A helix with glycine and alanine on its exposed face offers a binder little to grip. On this bacterial YCII-related domain-containing protein, such a face lies among charged side chains and beside a polar loop, so an antibody Fv meets several kinds of chemistry within one site.

The target sequence is: MNEYALIMRHEDGTKIASPEQMQIWMKQTMDWIGSIAAQNKFVSGTGLPFDDALVVHSNNMVTNGPFGEIKETIGGFVIVKAESAHEAAEFAKGCPVLQGEGNTMEVRRIAKNDGTHQKFKRPL

The starting Fv is: VH: EVQLVQSGAEVKKPGSSVKVSCKASGGTFSRRIYSWVRQAPGQGLEWMGGYLPVSDTANYAQKFQGRVTITADESTSTAYMELSSLRSEDTAVYYCARKPPLKKWLGYPDEDDGEYWGQGTLVTVSS VL: DIQMTQSPSSLSASVGDRVTITCRASQSISSDLNWYQQKPGKAPKLLIYDASSLESGVPSRFSGSGSGTDFTLTISSLQPEDFATYYCQQTYDLPDTFGQGTKLEIK

Predicted complex (target, then binder):
Amino acid sequence: MNEYALIMRHEDGTKIASPEQMQIWMKQTMDWIGSIAAQNKFVSGTGLPFDDALVVHSNNMVTNGPFGEIKETIGGFVIVKAESAHEAAEFAKGCPVLQGEGNTMEVRRIAKNDGTHQKFKRPL
Amino acid sequence: EVQLVQSGAEVKKPGSSVKVSCKASGGTFSRRIYSWVRQAPGQGLEWMGGYLPVSDTANYAQKFQGRVTITADESTSTAYMELSSLRSEDTAVYYCARKPPLKKWLGYPDEDDGEYWGQGTLVTVSS
Amino acid sequence: DIQMTQSPSSLSASVGDRVTITCRASQSISSDLNWYQQKPGKAPKLLIYDASSLESGVPSRFSGSGSGTDFTLTISSLQPEDFATYYCQQTYDLPDTFGQGTKLEIK
């Protein structure tokens, strides 16, 4: 069993929706996470707000973030357990972020802590 | 205050079915996982299955696959576990448990964050 | 299914003693392990989740440690109310299997 990051890419919801609509999306996202947790496949996750974001470049220049064009910016991620990237992708299909045209969920395998990679703490 | 109250003890004949209820009061019903765990007399705990009402997601231990059905009725805030084709070795206390919510995620506040268990329901299977 | 093996199966101890109970998984379960306390005629009570996190309202004399396959529940100074049966449970992969239990008795 491996761990996979499900990376949400979308535009800033605070620029396109009311606070009430944002609460609806939040509840839908929590329900989706709950369905994964009911299968013991949820590990962790967080949203990444679009404010208070910077990009540091290789020349040490700092520019306003977040990085990426509209709908290509990372807005959050969820970490799941799965036997393969295809299984992880099936979980990703349920994410409410995919209701928005042009939004994506990128599936990436997380390196195991076997002495070759830094282990990430789970926030749960 | 969250409470899980289960239906009363039952005596059943082999080959019949039993349906145990678990009524939740206080807190959120549909967005929590309800697990069912049994304990035969003098024995340890055995996980039977879990159910999430909001997504209608059910998972069962392979041992009970085909015999157990876990459901819920949102209008009455009641979870149910039905076990069919009863045998004498199904004699046990049956517990329902509500798992805690996922904490700290997405900044969503939650007013009840503990794990809660029902009082247990004794099911006796004898001829 | 992931098998959970507890040791010892029973234990006699006195008030004030330090007690350790161990739990071994048949495969790595990361830190996805809970500890429960059960008194006769009562439902189990969650003490420790995620191997080492203390459930709200549980006394600090209870602690958990371990990851991978080997886990330990420690009671630093036994109190009269701690005499019970203790179970570990893995939540790494379904079904959520329990250990066979450890009965802690008054000496």
């Amino acid at each position: 069993m491996n761990e996979y990051a499900l990376i949400m890419r979308h535009e800033d919801g605070t620029k396109i929706a009311s606070p009430e609509q944002m609460q609806i999306w939040m509840k839908q996202t929590m329900d989706w996470i709950g369905s994964i947790a009911a299968q013991n496949k949820f590990v962790s996750g967080t949203g990444l707000p679009f404010d208070d974001a910077l990009v540091v470049h290789s020349n040490n220049m700092v520019t306003n973030g977040p990085f990426g064009e509209i709908k290509e910016t990372i807005g959050g991620f969820v970490i799941v357990k799965a036997e393969s990237a295809h299984e992880a992708a099936e979980f990703a299909k349920g994410c409410p972020v995919l209701q928005g045209e042009g939004n994506t969920m990128e599936v990436r395998r997380i390196a195991k802590n076997d002495g070759t990679h830094q282990k990430f703490k789970r926030p749960l | 205050e969250v409470q899980l109250v289960q239906s009363g003890a039952e005596v059943k004949k082999p080959g019949s079915s039993v349906k145990v209820s678990c009524k939740a009061s206080g807190g959120t019903f549909s967005r929590r996982i309800y697990s069912w765990v049994r304990q035969a007399p003098g024995q340890g705990l055995e996980w039977m299955g879990g159910y999430l009402p909001v997504s209608d997601t059910a998972n069962y231990a392979q041992k009970f696959q085909g015999r157990v059905t876990i459901t819920a009725d949102e209008s009455t805030s009641t979870a149910y576990m039905e076990l069919s084709s009863l045998r004498s070795e199904d004699t046990a206390v049956y517990y329902c448990a509500r798992k805690p919510p996922l904490k700290k995620w997405l900044g969503y506040p939650d007013e009840d964050d503990g794990e809660y268990w029902g009082q247990g329901t004794l099911v006796t299977v004898s001829s | 299914d992931i098998q959970m093996t507890q040791s010892p199966s029973s234990l006699s101890a006195s008030v004030g003693d330090r007690v350790t109970i161990t739990c071994r998984a048949s495969q790595s379960i990361s830190s996805d392990l809970n500890w429960y306390q059960q008194k006769p005629g009562k439902a189990p009570k969650l003490l420790i989740y995620d191997a080492s996190s203390l459930e709200s309202g549980v006394p600090s004399r209870f602690s958990g440690s371990g990851s991978g396959t080997d886990f330990t529940l420690t009671i630093s100074s036994l109190q009269p109310e701690d005499f019970a049966t203790y179970y570990c449970q893995q939540t790494y992969d379904l079904p959520d299997t329990f250990g066979q239990g450890t009965k802690l008795e008054i000496k």

Numbering runs sequentially along each chain, and binder residues are labelled heavy or light. All structures and binding effects here are computed and would need confirming by experiment. Each candidate is made from, and compared with, the best design so far, called the reference.

Heavy Val54Ile/Trp105Phe/Leu106Lys gives a predicted gain in affinity. The pose shifts: heavy Phe105 rests on target Met30, whereas the tryptophan lay on Gly45, and heavy Lys106 gives up the leucine's contact with target Met26. Heavy Ile54 only grazes target Asp31, while heavy Thr57, Pro101 and Pro109 find new packing. No single swap can be credited, and all three enter the reference.

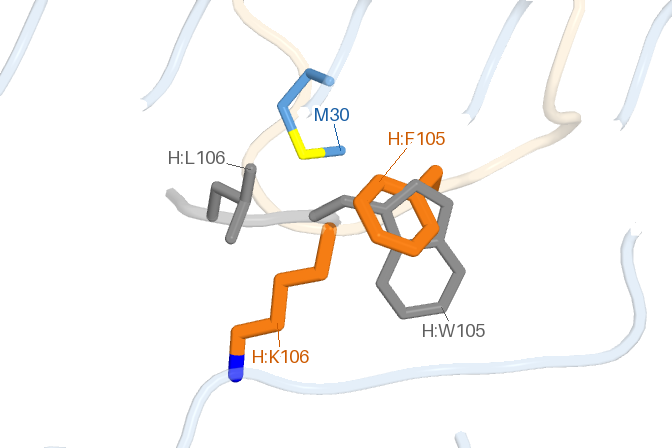
Heavy Trp105Phe/Leu106Lys near target Met30, with the old binder laid onto the new pose, old side chains in gray, new ones in orange and the target in blue. In every panel, a dashed line is a polar contact in that particular model; some don't hold up in repeat predictions, and the text doesn't count them.

With heavy Arg31Gln and light Asp93Tyr, the Fv is expected to bind far more loosely. The swaps remove salt bridges to target Asp31 and Lys41, respectively, and no reliable pose emerges. Lost charge pairing is a likely cause, though either bridge could be responsible.

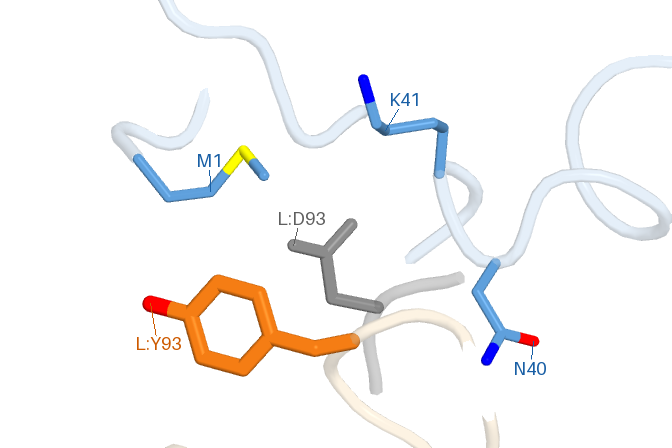
Light Asp93Tyr beside target Met1, Asn40 and Lys41.

The heavy Pro101Tyr/Pro109Glu candidate is predicted to perform on a par with the reference. In a shifted pose, the tyrosine extends the proline's contact with target Gly34 to Ile33 and Ala37, and hydrogen-bonds to the Met30 backbone. The glutamate loses the other proline's packing against target Lys27. Gains and losses may cancel, and the reference stands.

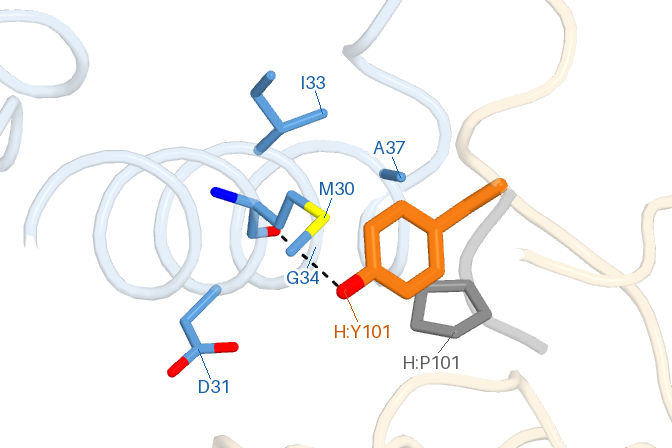
Heavy Pro101Tyr against target Met30, Ile33, Gly34 and Ala37.

Heavy Tyr108Phe with light Tyr92Pro/Asp96Phe brings a large computed loss in affinity. In the reference, these positions meet target Met30, Lys81 and Asn40, respectively; the candidate cannot be placed with confidence. Proline constrains a backbone that hydrogen-bonded to Lys81, and phenylalanine cannot replace aspartate's bond to Asn40, so both light swaps are suspects.

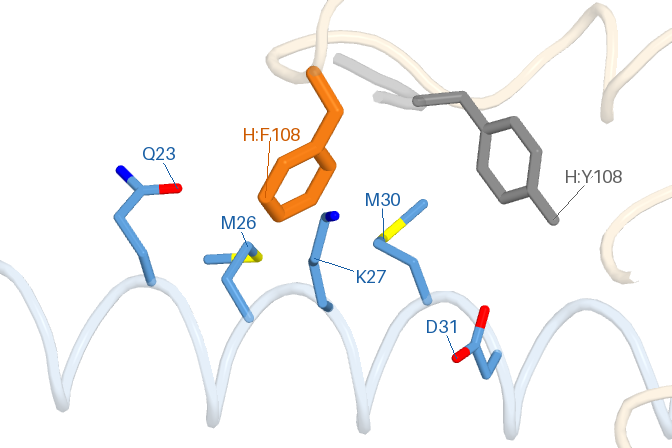
Heavy Tyr108Phe, laid onto the reference pose, near target Met26, Lys27 and Met30.

Given light Asp96His alone, the Fv is predicted to bind much more weakly. The aspartate hydrogen-bonds to target Asn40, and histidine leaves the pose uncertain. Since histidine is also polar, the site probably favors the carboxylate's particular size, geometry or charge.

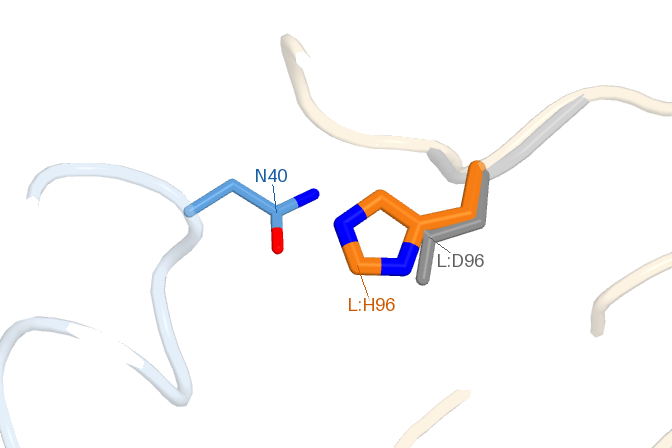
Light Asp96His, laid onto the reference pose, beside target Asn40.

The heavy Ile54Arg form is modelled as binding less well than the reference. Where isoleucine brushed target Asp31, arginine packs against it and forms a salt bridge. However, the bridge from light Asp93 to target Lys41 disappears. Heavy Arg31 already pairs with target Asp31, so another cation may add too little to compensate.

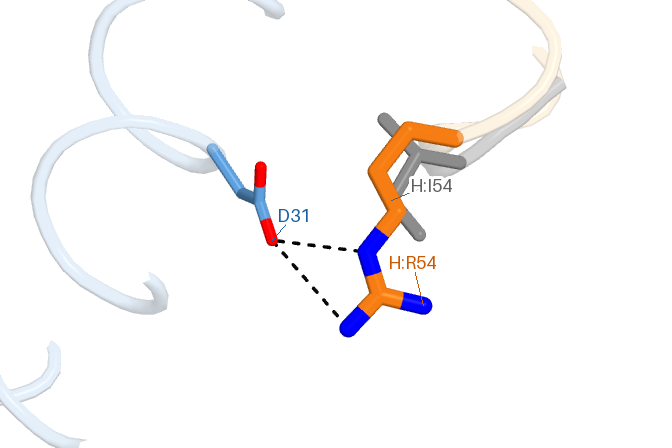
Heavy Ile54Arg beside target Asp31.

Heavy Asn59Met yields a computed gain in affinity. Asparagine's hydrogen bond to the backbone of target Ala38 gives way to packing across Ala38 and Gln39. A surface hydrogen bond competes with water, which may explain why a flexible nonpolar side chain serves better here. This candidate becomes the reference.

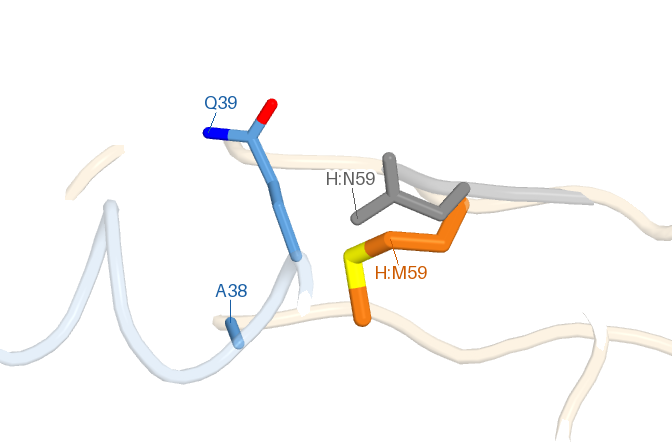
Heavy Asn59Met against target Ala38 and Gln39.

Once heavy Leu102Asp and light Thr91Ile are introduced, predicted binding is far looser. The leucine lay against target Phe42, whereas aspartate scarcely reaches Ala37. Light Ile91 keeps the backbone hydrogen bond to target Asn40. A charge placed beside a nonpolar patch seems the likelier fault, although neither swap is tested alone.

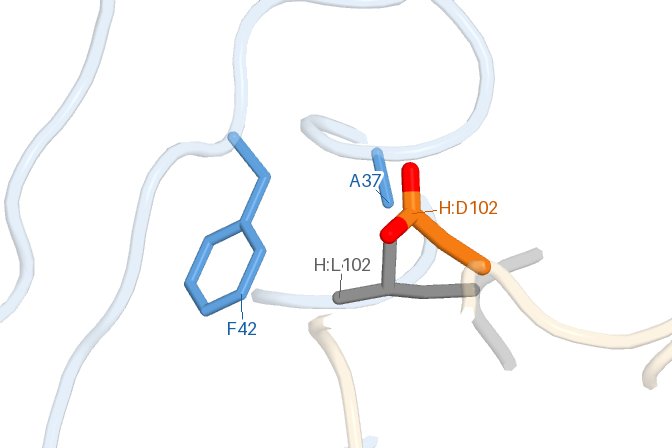
Heavy Leu102Asp near target Ala37 and Phe42.

The heavy Ser55Arg/Leu102Ala candidate is expected to perform far worse than the reference. It has no dependable pose to inspect. Alanine probably falls short of target Phe42, which leucine reached, while arginine adds bulk and charge where serine only skimmed target Ser35.

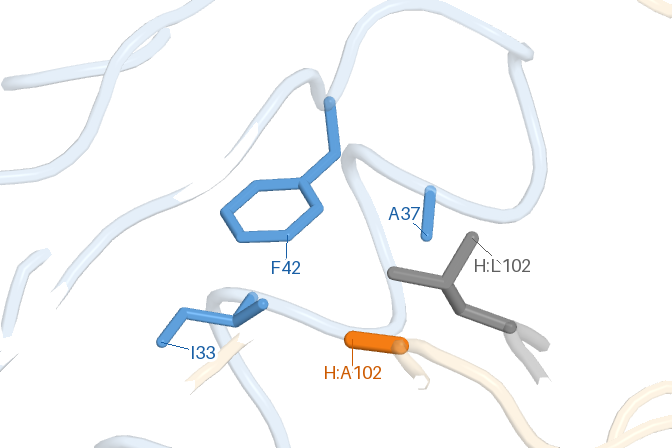
Heavy Leu102Ala near target Ile33, Ala37 and Phe42.

Heavy Ile33Val/Pro101Leu with light Asp32Tyr shows a large predicted drop in affinity. Heavy Leu101 covers target Gly34 and Ala37, but the shorter heavy Val33 loses target Ala38, and light Tyr32 loses a marginal contact with target Lys81. The pose moves and heavy Met59 also leaves Ala38, so uncovering that alanine may contribute.

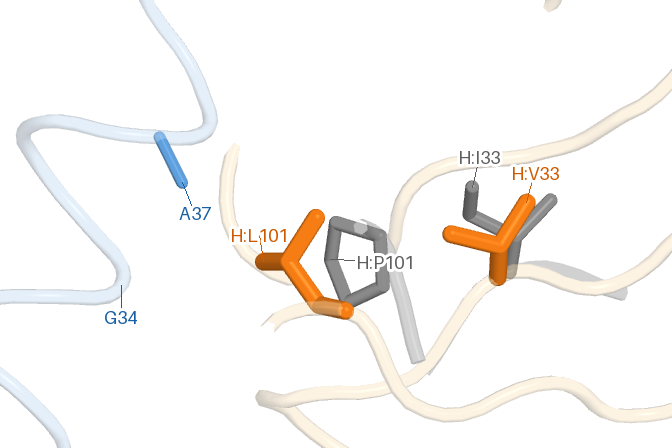
Heavy Ile33Val/Pro101Leu near target Gly34 and Ala37, with the old binder laid onto the new pose.

With light Tyr92Arg, the Fv is modelled as holding the target far more loosely. The tyrosine lies along target Lys81 and makes a backbone hydrogen bond to it; with arginine, no convincing pose is found. An aromatic ring suits lysine's hydrocarbon stem, whereas arginine plausibly sacrifices that fit and adds repulsion.

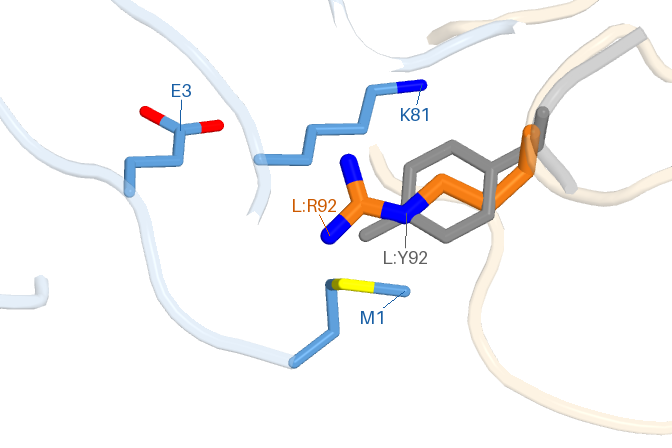
Light Tyr92Arg among target Met1, Glu3 and Lys81.

The heavy Arg31Tyr/Ile33Phe form is predicted to fall far below the reference. It removes the salt bridge to target Asp31 and puts a bulky ring where isoleucine fitted against target Ala38. Lost attraction or crowding could be to blame, but the pose is too uncertain to tell.

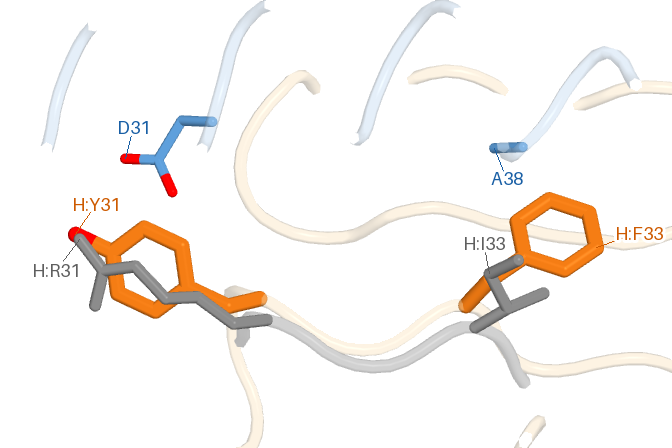
Heavy Arg31Tyr/Ile33Phe, laid onto the reference pose, near target Asp31 and Ala38.

Heavy Met59Asn/Phe105Trp/Tyr108Phe produces a large loss in computed affinity. Asparagine trades the methionine's packing for the earlier backbone bond to target Ala38. As the pose shifts, both aromatic residues leave target Met30, tryptophan for target Ile33, Phe42, Gly45 and Thr46, and phenylalanine for Met26. Undoing the favorable methionine swap probably explains part of the loss, which the tryptophan's broad contact fails to offset.

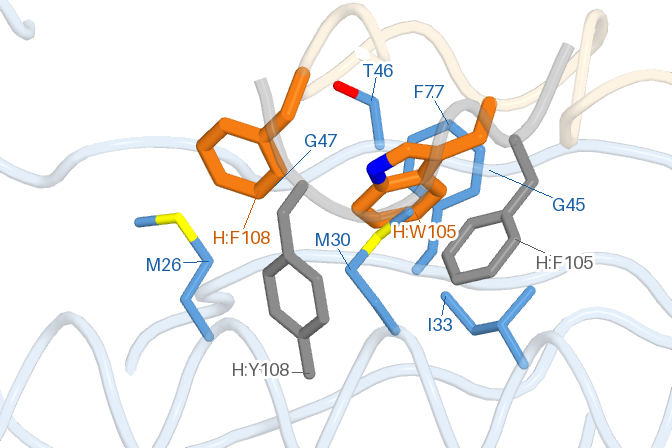
Heavy Phe105Trp/Tyr108Phe near target Met26, Met30, Ile33, Gly45 and Thr46, with the old binder laid onto the new pose.

Carrying heavy Pro100Asn and light Leu94Gln, the Fv is expected to bind more tightly. Glutamine keeps the leucine's packing against target Gln39 and Asn40 and adds a hydrogen bond to the Ala38 backbone. Heavy position 100 has no lasting contact before or after, yet its loop's contacts change: heavy Pro101 gains target Ala37, while heavy Leu102 leaves target Phe42. Either swap may contribute, and both join the reference.

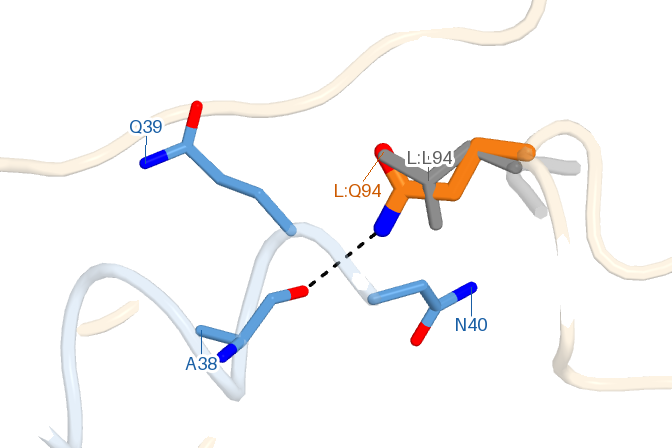
Light Leu94Gln beside target Ala38, Gln39 and Asn40.

The heavy Pro101Met candidate fares far worse than the reference in predicted binding. Proline spans target Gly34, Ala37 and Ala38, but methionine keeps only the alanines. The pose shifts, and heavy Ile33 loses target Ala38. Size alone is an unlikely explanation, since tyrosine was tolerated in an earlier pair of swaps; proline's close fit in the present loop may be what matters.

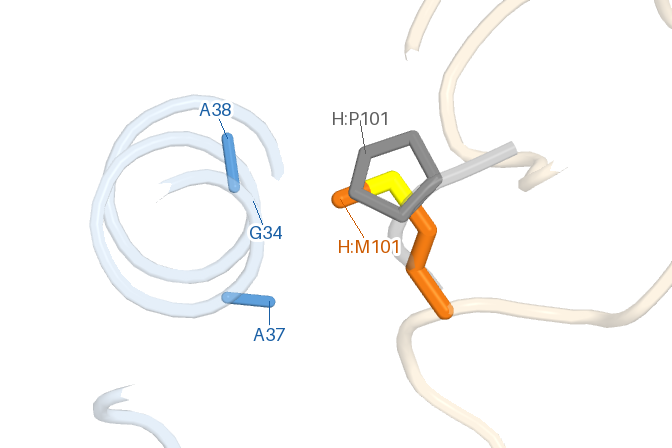
Heavy Pro101Met against target Gly34, Ala37 and Ala38.

Heavy Leu52Gln with light Thr91Ala/Asp93Ile gives a predicted loss in affinity. Glutamine retains packing against target Ser35 and Ala38 and adds a hydrogen bond to the Gly34 backbone. Light Ala91 preserves the backbone bond to target Asn40, while light Ile93 sheds faint contacts with target Met1 and Lys41. Heavy Thr57 and Met59 also lose packing, which may outweigh the new bond and the contacts gained by heavy Tyr108.

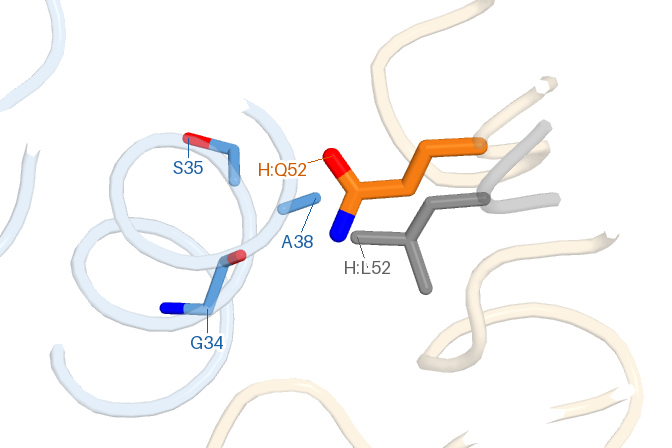
Heavy Leu52Gln near target Gly34, Ser35 and Ala38.

With heavy Thr57Lys and light Thr91Ser/Tyr92Gln, modelled binding is looser. Lysine still rests on target Gln39, the backbone bonds to target Asn40 and Lys81 persist, and glutamine even adds a hydrogen bond to Lys81. These contacts do not explain the decline.

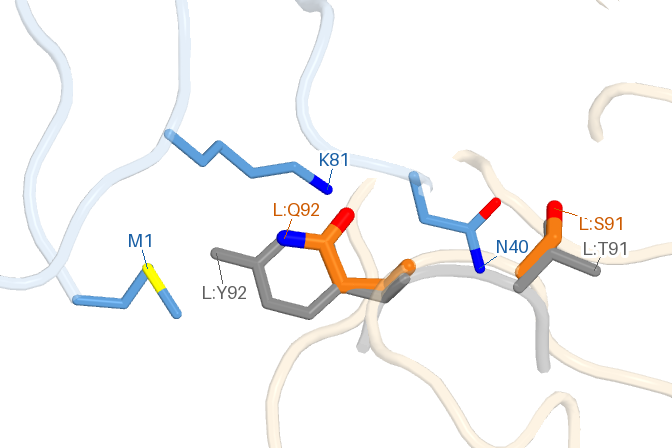
Light Thr91Ser/Tyr92Gln near target Met1, Asn40 and Lys81.

The best design overall carries heavy Val54Ile/Asn59Met/Pro100Asn/Trp105Phe/Leu106Lys and light Leu94Gln. It is predicted to bind far better than the starting Fv, through a confidently modelled interface.

Its sequence is: VH: EVQLVQSGAEVKKPGSSVKVSCKASGGTFSRRIYSWVRQAPGQGLEWMGGYLPISDTAMYAQKFQGRVTITADESTSTAYMELSSLRSEDTAVYYCARKNPLKKFKGYPDEDDGEYWGQGTLVTVSS VL: DIQMTQSPSSLSASVGDRVTITCRASQSISSDLNWYQQKPGKAPKLLIYDASSLESGVPSRFSGSGSGTDFTLTISSLQPEDFATYYCQQTYDQPDTFGQGTKLEIK

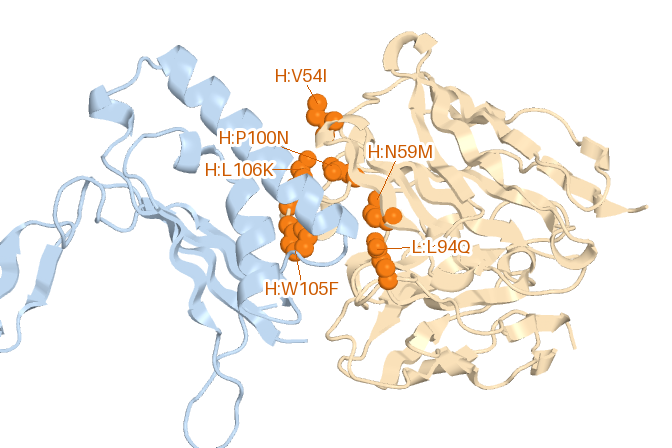
The final complex, with the target in pale blue, the binder in pale orange and side chains that differ from the start as orange spheres.

For this target, the predictions favor close nonpolar cover of the helix from Gly34 to Gln39, supplied by heavy Ile33, Leu52, Met59 and Pro101. Hydrophobic side chains at heavy 102 and 105, here leucine and phenylalanine, suit the patch of target Met30, Ile33 and Phe42. Around this core, the preferred partners are heavy Arg31 for target Asp31, light Asp96 for target Asn40, light Gln94 for the backbone of target Ala38, and the ring of light Tyr92 for target Lys81. Light position 91 keeps its backbone bond with every side chain tried.

The predictions argue against a charged or very small residue at heavy 102, methionine at heavy 101, arginine at heavy 54 or light 92, and a ring at light 96. An added hydrogen bond or salt bridge is no assurance of a predicted gain, and has to be weighed against the contacts it displaces.